Designing a nanobody against a bacterial antitoxin

The target is the antitoxin component of a bacterial toxin-antitoxin system: MTQDKLNPVHPGEILAEEFLKPMGLTPEQLASDIGVNITQLDKIIAEKEGMNADMALRLARYFGTSPRFWTGLQADYDLDVTSEYLGNRLEQEVKPRAVAAG

The starting binder is a 123-residue nanobody: EVQLVESGGGLVQAGGSLRLSCAASGFTVSSARMGWYRQAPGKQRVVVASIKRSGGTYYSNSVKGRFTISRDNAKNTVYLQMNSLKPEDTAVYYCAKYVFIIGYDGYRIYDYWGQGTQVTVSS

The two are predicted to dock like this:
Amino acid sequence: MTQDKLNPVHPGEILAEEFLKPMGLTPEQLASDIGVNITQLDKIIAEKEGMNADMALRLARYFGTSPRFWTGLQADYDLDVTSEYLGNRLEQEVKPRAVAAG
Amino acid sequence: EVQLVESGGGLVQAGGSLRLSCAASGFTVSSARMGWYRQAPGKQRVVVASIKRSGGTYYSNSVKGRFTISRDNAKNTVYLQMNSLKPEDTAVYYCAKYVFIIGYDGYRIYDYWGQGTQVTVSS
Repeated sequence: MTQDKLNPVHPGEILAEEFLKPMGLTPEQLASDIGVNITQLDKIIAEKEGMNADMALRLARYFGTSPRFWTGLQADYDLDVTSEYLGNRLEQEVKPRAVAAG
Repeated sequence: EVQLVESGGGLVQAGGSLRLSCAASGFTVSSARMGWYRQAPGKQRVVVASIKRSGGTYYSNSVKGRFTISRDNAKNTVYLQMNSLKPEDTAVYYCAKYVFIIGYDGYRIYDYWGQGTQVTVSS
């Protein structure tokens, strides 16, 4: 059973490394093609800002992914970062609800 | 063919230092997220450090401030500098290359590992 886990993966890293670089697209060309502000796009790529639904829909249509590909990446990132922040506190502070016997 | 060869392990006294090397072939280390795992006897293999293609780094809480991952693109090599070693750092250390496989609804991660190098920290 493998429990290996990478550090949190930001949607901006995936966009830059798995889409833009392999396709030879610049952030400027992408921003123009999907009709967004280059400053906002740069912040996402720099991992300073998260992926919102508007951006996810535009990227999904442009690259041929589902919109959930992008929103899922953001959700996973948020869970990973928050899980690391919480550490053992989640297990210490919250107990699973006991299943009610029939 | 992707190959990862770890070296630099050995026996060291607690408080000491070691530098591990991972010589890569078949790809360029800057083109992949690279990392170091370790596996102590009878324990699960766990990540200790990784370095993104952009150069950003991650460290597990157990090694933060003591270990440093780096890479030398000219030598196609990834390093793990281990300082202030403790007996609990005793493990086989593996270099890893990560590959993301992009699908329609998500992605998967596959990893390649080398053969490992033993680090033993005596008290």

The site on the target combines loops and helices. A loop near the N-terminus presents Leu6, Asn7, Pro8 and Val9, and leads into a helix carrying the acidic Glu13, Glu17 and Glu18. The helical residues Ile14, Phe19, Phe69 and Leu73 offer hydrophobic surface, while another loop supplies Thr65 and Ser66.

Every structure and binding effect described here is a computational prediction, not a measurement. Residues are numbered sequentially along each chain, without an antibody numbering scheme. Each trial alters the current lead, meaning the best binder so far.

Trial 1. Problem: How do R33Q in CDR1 and R53V in CDR2 together change binding? Solution: They are predicted to erode it, so the starting design stays. In that design, binder Arg33 hydrogen-bonds to target Asn7 and forms a salt bridge with Glu13, while binder Arg53 pairs with target Glu13 and Glu18 and rests against Glu17. The variant has no reliable pose. Removing positive charge beside an acidic helix may be the cost, but the two effects cannot be separated.

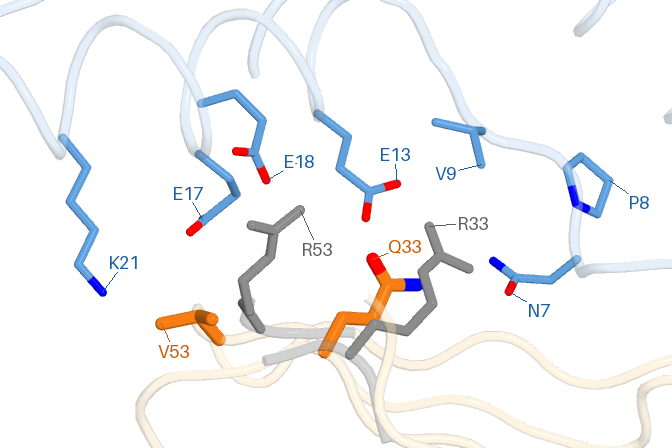
R33Q and R53V near target Asn7, Glu13, Glu17 and Glu18, with old side chains in gray, new ones in orange and target residues in blue. Only one of the repeated predictions is pictured each time, with dashes for its possible hydrogen bonds; only those that persist from model to model count as bonds in the text.

Trial 2. Problem: Does the K52N variant, altered in CDR2, hold onto the target as well as before? Solution: Yes, about as well in the prediction, and the lead is unchanged. Binder Lys52 lies against target Glu13 and forms a salt bridge with Glu47. Asparagine makes no lasting contact, though binder Tyr58 now touches target Pro8. The salt bridge appears dispensable.

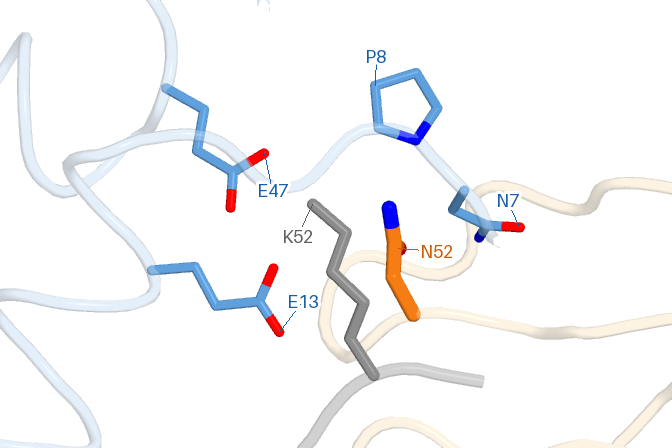
K52N with target Asn7, Pro8, Glu13 and Glu47.

Trial 3. Problem: Which binds more tightly, the I102N variant or the current lead? Solution: The lead is predicted to, and it stays. Binder Ile102 in CDR3 nestles against target Glu18, Phe19 and Phe69. The asparagine variant cannot be placed with confidence, plausibly because a polar amide is a poor partner for aromatic rings.

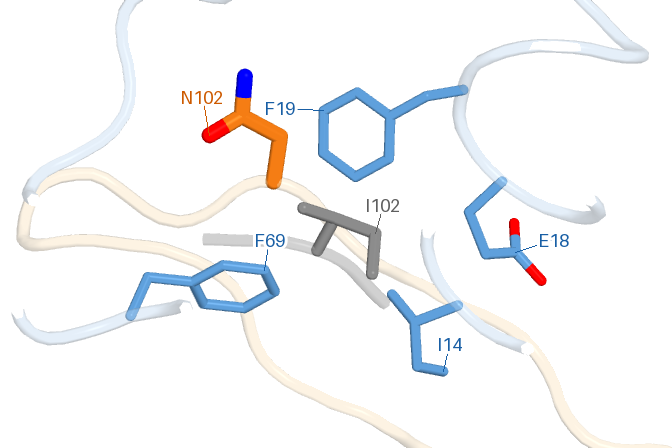
I102N with target Ile14, Glu18, Phe19 and Phe69.

Trial 4. Problem: What does Y107I in CDR3 do to binding? Solution: It boosts predicted binding greatly, and the variant becomes the current lead. Binder Tyr107 touches only target Leu73, whereas isoleucine also reaches Ile14 and Phe69. A compact, branched side chain seems to fit this hydrophobic patch better than a long ring with a polar tip.

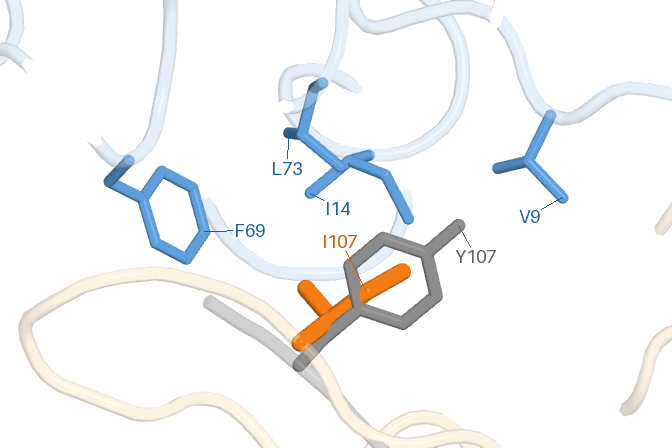
Y107I with target Val9, Ile14, Phe69 and Leu73.

Trial 5. Problem: With Y98W and F100R in CDR3, does the binder hold on as well as before? Solution: No, it is predicted to hold on far less well, and both substitutions are dropped. In the lead, binder Tyr98 leans on target Leu6, and binder Phe100 covers target Val9, Ile14 and Glu18. No dependable pose emerges for the variant. Burying a charge or crowding in a larger ring could each be responsible.

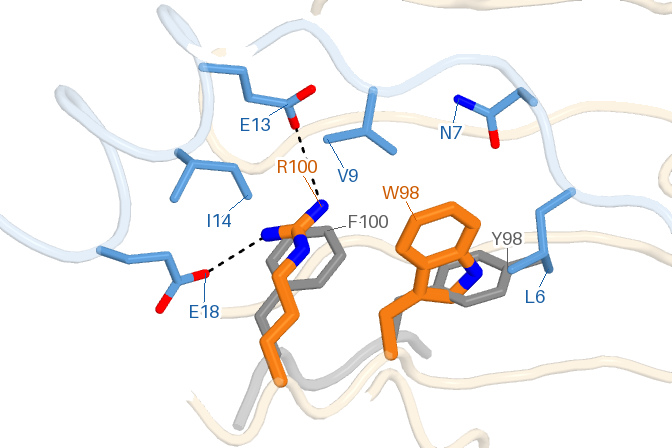
Y98W and F100R with target Leu6, Val9, Ile14 and Glu18.

Trial 6. Problem: Which binds more tightly, the current lead or a variant with R53Q in CDR2 and G106S in CDR3? Solution: The variant is predicted to, and both substitutions are carried forward. In the outgoing lead, binder Arg53 forms salt bridges with target Glu17 and Glu18. Glutamine gives these up but still rests against Glu17. Binder residue 106 only grazes target Phe69, as either glycine or serine. The contacts do not explain the gain, and neither substitution can claim it alone.

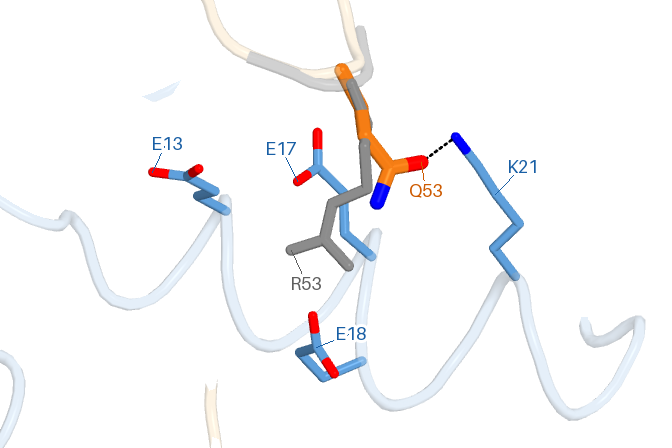
R53Q with target Glu13, Glu17, Glu18 and Lys21.

Trial 7. Problem: How does F100L in CDR3 change binding? Solution: It sharply erodes predicted binding and is not kept. Binder Phe100 spans target Val9, Ile14 and Glu18, but leucine retains only Glu18. Being hydrophobic is apparently not enough here: the side chain probably needs the ring's reach and breadth to meet the nonpolar residues.

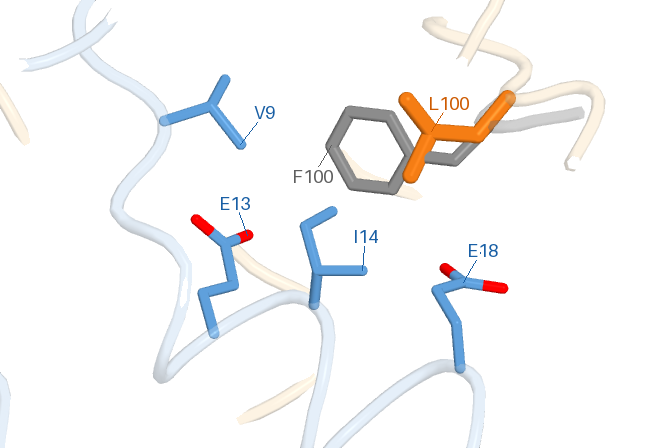
F100L with target Val9, Glu13, Ile14 and Glu18.

Trial 8. Problem: Does a variant with K52Y in CDR2 and I102H in CDR3 keep its hold on the target? Solution: No, its predicted hold is far weaker, and the lead stands. Binder Lys52 normally meets target Glu13 and Glu47, and binder Ile102 meets target Glu18, Phe19 and Phe69. The variant's pose is too uncertain to read. Histidine may suit the aromatic patch poorly, as asparagine seems to, but the new tyrosine could also contribute.

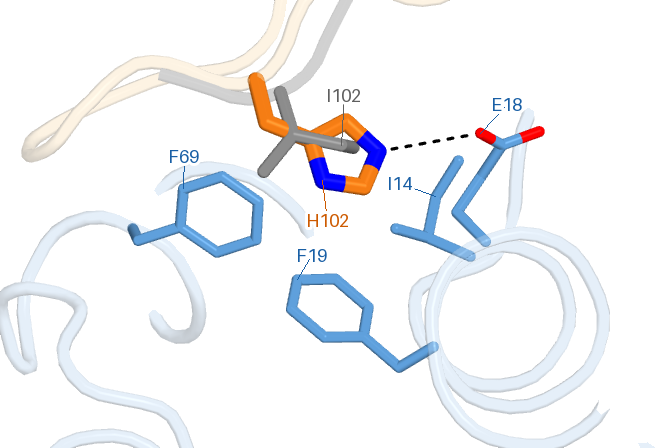
I102H with target Ile14, Glu18, Phe19 and Phe69.

Trial 9. Problem: Between the G103P variant and the current lead, which binds more tightly? Solution: The lead, by a wide predicted margin, so glycine stays. Binder Gly103 in CDR3 only brushes target Phe69, and the proline variant finds no convincing pose. So light a contact hardly explains the loss. Proline restricts the backbone and may distort the loop between binder Ile102 and Tyr104.

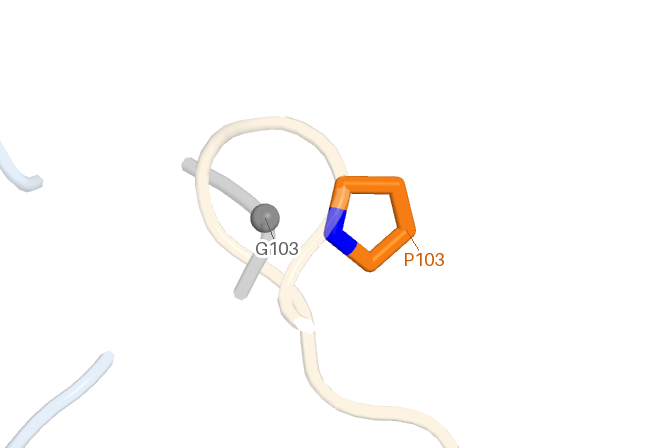
G103P, with no target residue close enough to be drawn.

Trial 10. Problem: What effect does K52R in CDR2 have on binding? Solution: It is predicted to weaken binding and is set aside. Arginine keeps the lysine's contacts with target Glu13 and Glu47 and even adds a salt bridge to Glu13. These contacts do not account for the loss, a reminder that an extra charge pair need not improve a design.

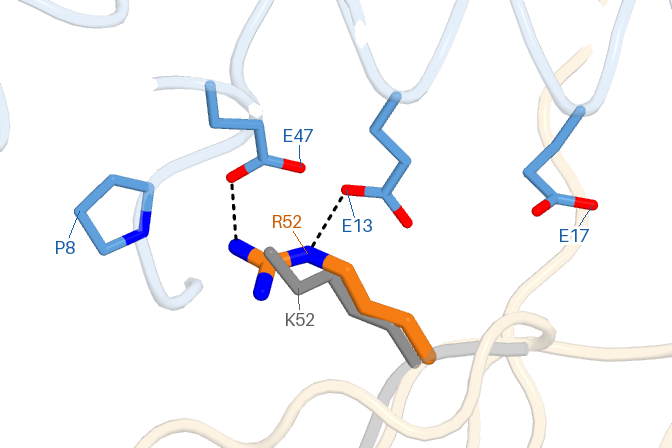
K52R with target Pro8, Glu13, Glu17 and Glu47.

Trial 11. Problem: Does the Y104Q variant, altered in CDR3, hold on as well as the current lead? Solution: No, its computed hold is weaker, so tyrosine remains. Glutamine preserves the backbone hydrogen bonds with target Ser66 but loses the tyrosine's packing against target Thr65 and Ser66. This suggests that the ring contributes something the backbone bonds cannot replace.

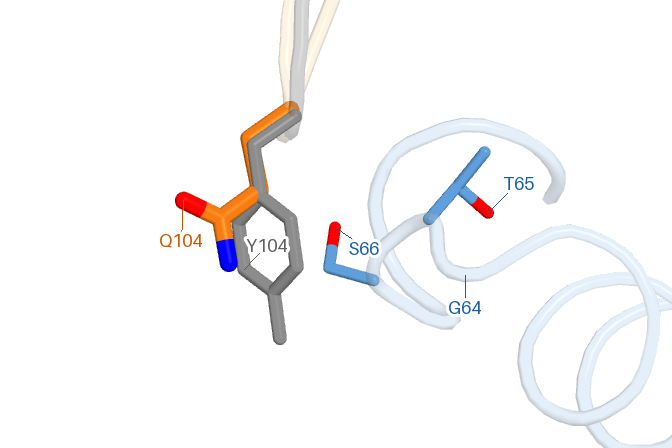
Y104Q with target Gly64, Thr65 and Ser66.

Trial 12. Problem: Which is the tighter binder, the Y58T variant or the current lead? Solution: Neither; they look equivalent in the prediction, and the lead stays. Binder Tyr58 in CDR2 touches target Asn7, Pro8 and Glu84, and hydrogen-bonds to Glu84. Threonine instead hydrogen-bonds to target Asn7, while binder Arg33 loses its bond to that residue. The ring's broader contacts seem replaceable.

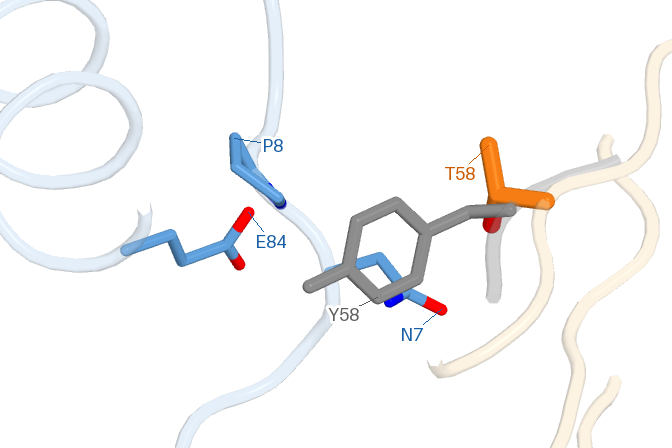
Y58T with target Asn7, Pro8 and Glu84.

Trial 13. Problem: How does Y59H in CDR2 change binding? Solution: It leaves predicted binding about as it is, and is not adopted. Neither tyrosine nor histidine makes a consistent contact with the target here, which probably explains the indifference.

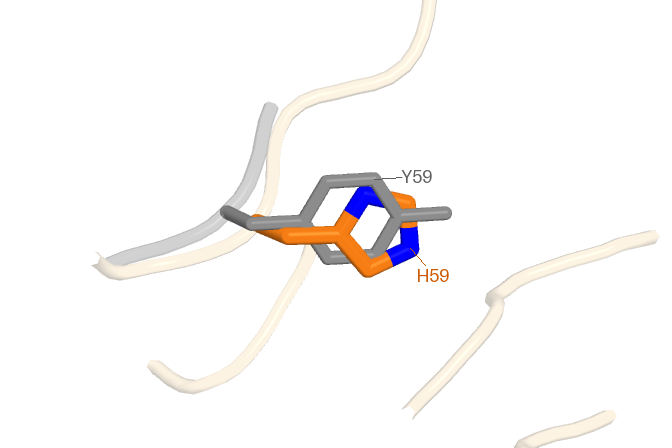
Y59H, with no target residue near enough to appear.

Trial 14. Problem: With R33A in CDR1 and F100V in CDR3, does the binder hold on as well as before? Solution: No, predicted binding is far weaker, and the pair is dropped. Alanine loses the arginine's hydrogen bonds to target Asn7 and the Pro8 backbone, along with its salt bridge to Glu13. Valine keeps target Glu18 but misses Val9 and Ile14. Binder Lys52 gains a salt bridge to target Glu13, and binder Asn61 now touches target Glu84, evidently without making up the difference. The resemblance to F100L suggests that the missing ring matters, though the share due to R33A is unknown.

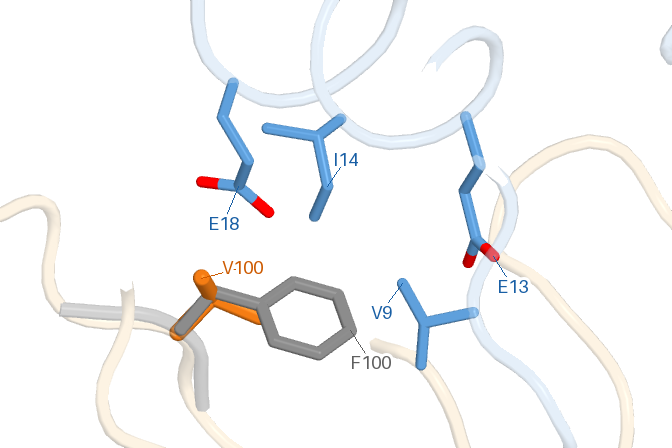
F100V with target Val9, Glu13, Ile14 and Glu18.

Trial 15. Problem: Which binds more tightly, the Y58M variant or the current lead? Solution: The variant is predicted to, and it becomes the current lead. Methionine at this CDR2 position stays against target Asn7 but gives up the tyrosine's contacts with Pro8 and Glu84. Binder Arg33 also loses a hydrogen bond to target Asn7. These changes do not explain the gain. A flexible, nonpolar chain may simply settle here more comfortably than tyrosine or threonine.

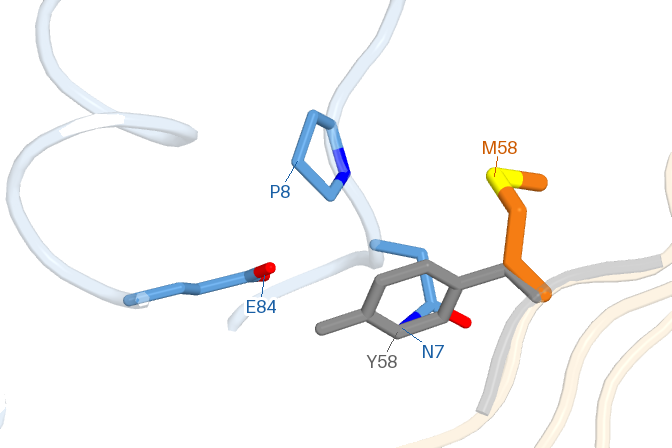
Y58M with target Asn7, Pro8 and Glu84.

Trial 16. Problem: What does I109V in CDR3 do to binding? Solution: Predicted binding stays about the same, and isoleucine is retained. Valine still touches target Leu6 and adds packing and a backbone hydrogen bond with target Gln3. Elsewhere, binder Ile107 regains a contact with target Ile14 that the lead lacks, while binder Ser54 loses a backbone hydrogen bond with target Glu17. The gains and losses may roughly cancel.

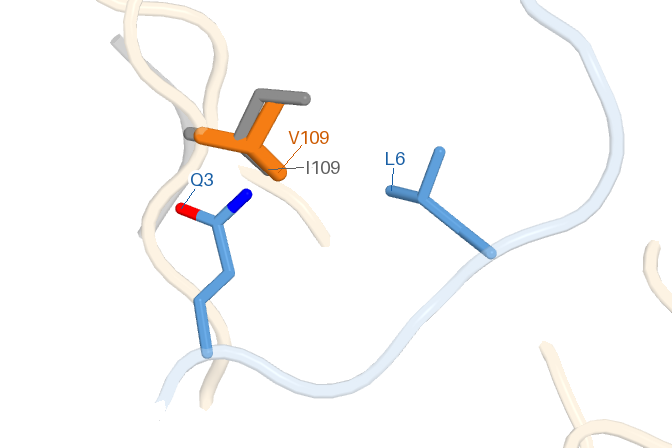
I109V with target Gln3 and Leu6.

The best design overall comes from trial 15. It carries R53Q, Y58M, G106S and Y107I, has a confidently modelled interface, and is predicted to bind far better than the start.

Its sequence is: EVQLVESGGGLVQAGGSLRLSCAASGFTVSSARMGWYRQAPGKQRVVVASIKQSGGTMYSNSVKGRFTISRDNAKNTVYLQMNSLKPEDTAVYYCAKYVFIIGYDSIRIYDYWGQGTQVTVSS

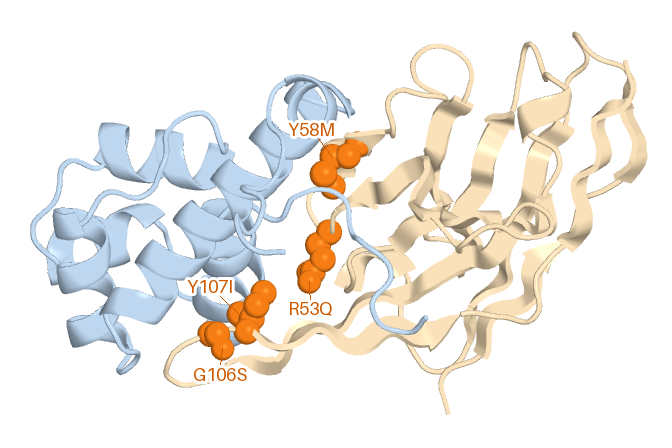
The whole final complex, with the target in pale blue, the binder in pale orange and side chains that differ from the start as orange spheres.

So what does this target want from a binder? The predictions favor a CDR3 with well-fitted hydrophobic side chains. Binder Phe100 supplies a ring for target Val9 and Ile14, binder Ile102 a branched nonpolar chain for target Phe19 and Phe69, and binder Ile107 another for target Phe69 and Leu73. They also favor glycine at binder position 103, followed by a tyrosine lying against target Thr65 and Ser66.

Outside CDR3, the predictions favor methionine at binder position 58, beside target Asn7. Binder Arg33, paired with target Glu13, seems worth keeping, although it is never changed alone. The site's acidity does not make positive charge a general advantage: binder position 52 fares better with lysine or asparagine than with arginine, and neutral Gln53 is favored in combination with Ser106. The changes to avoid, by these predictions, are smaller aliphatic side chains at binder position 100, polar ones at 102, proline at 103 and trading the ring at 104 for glutamine.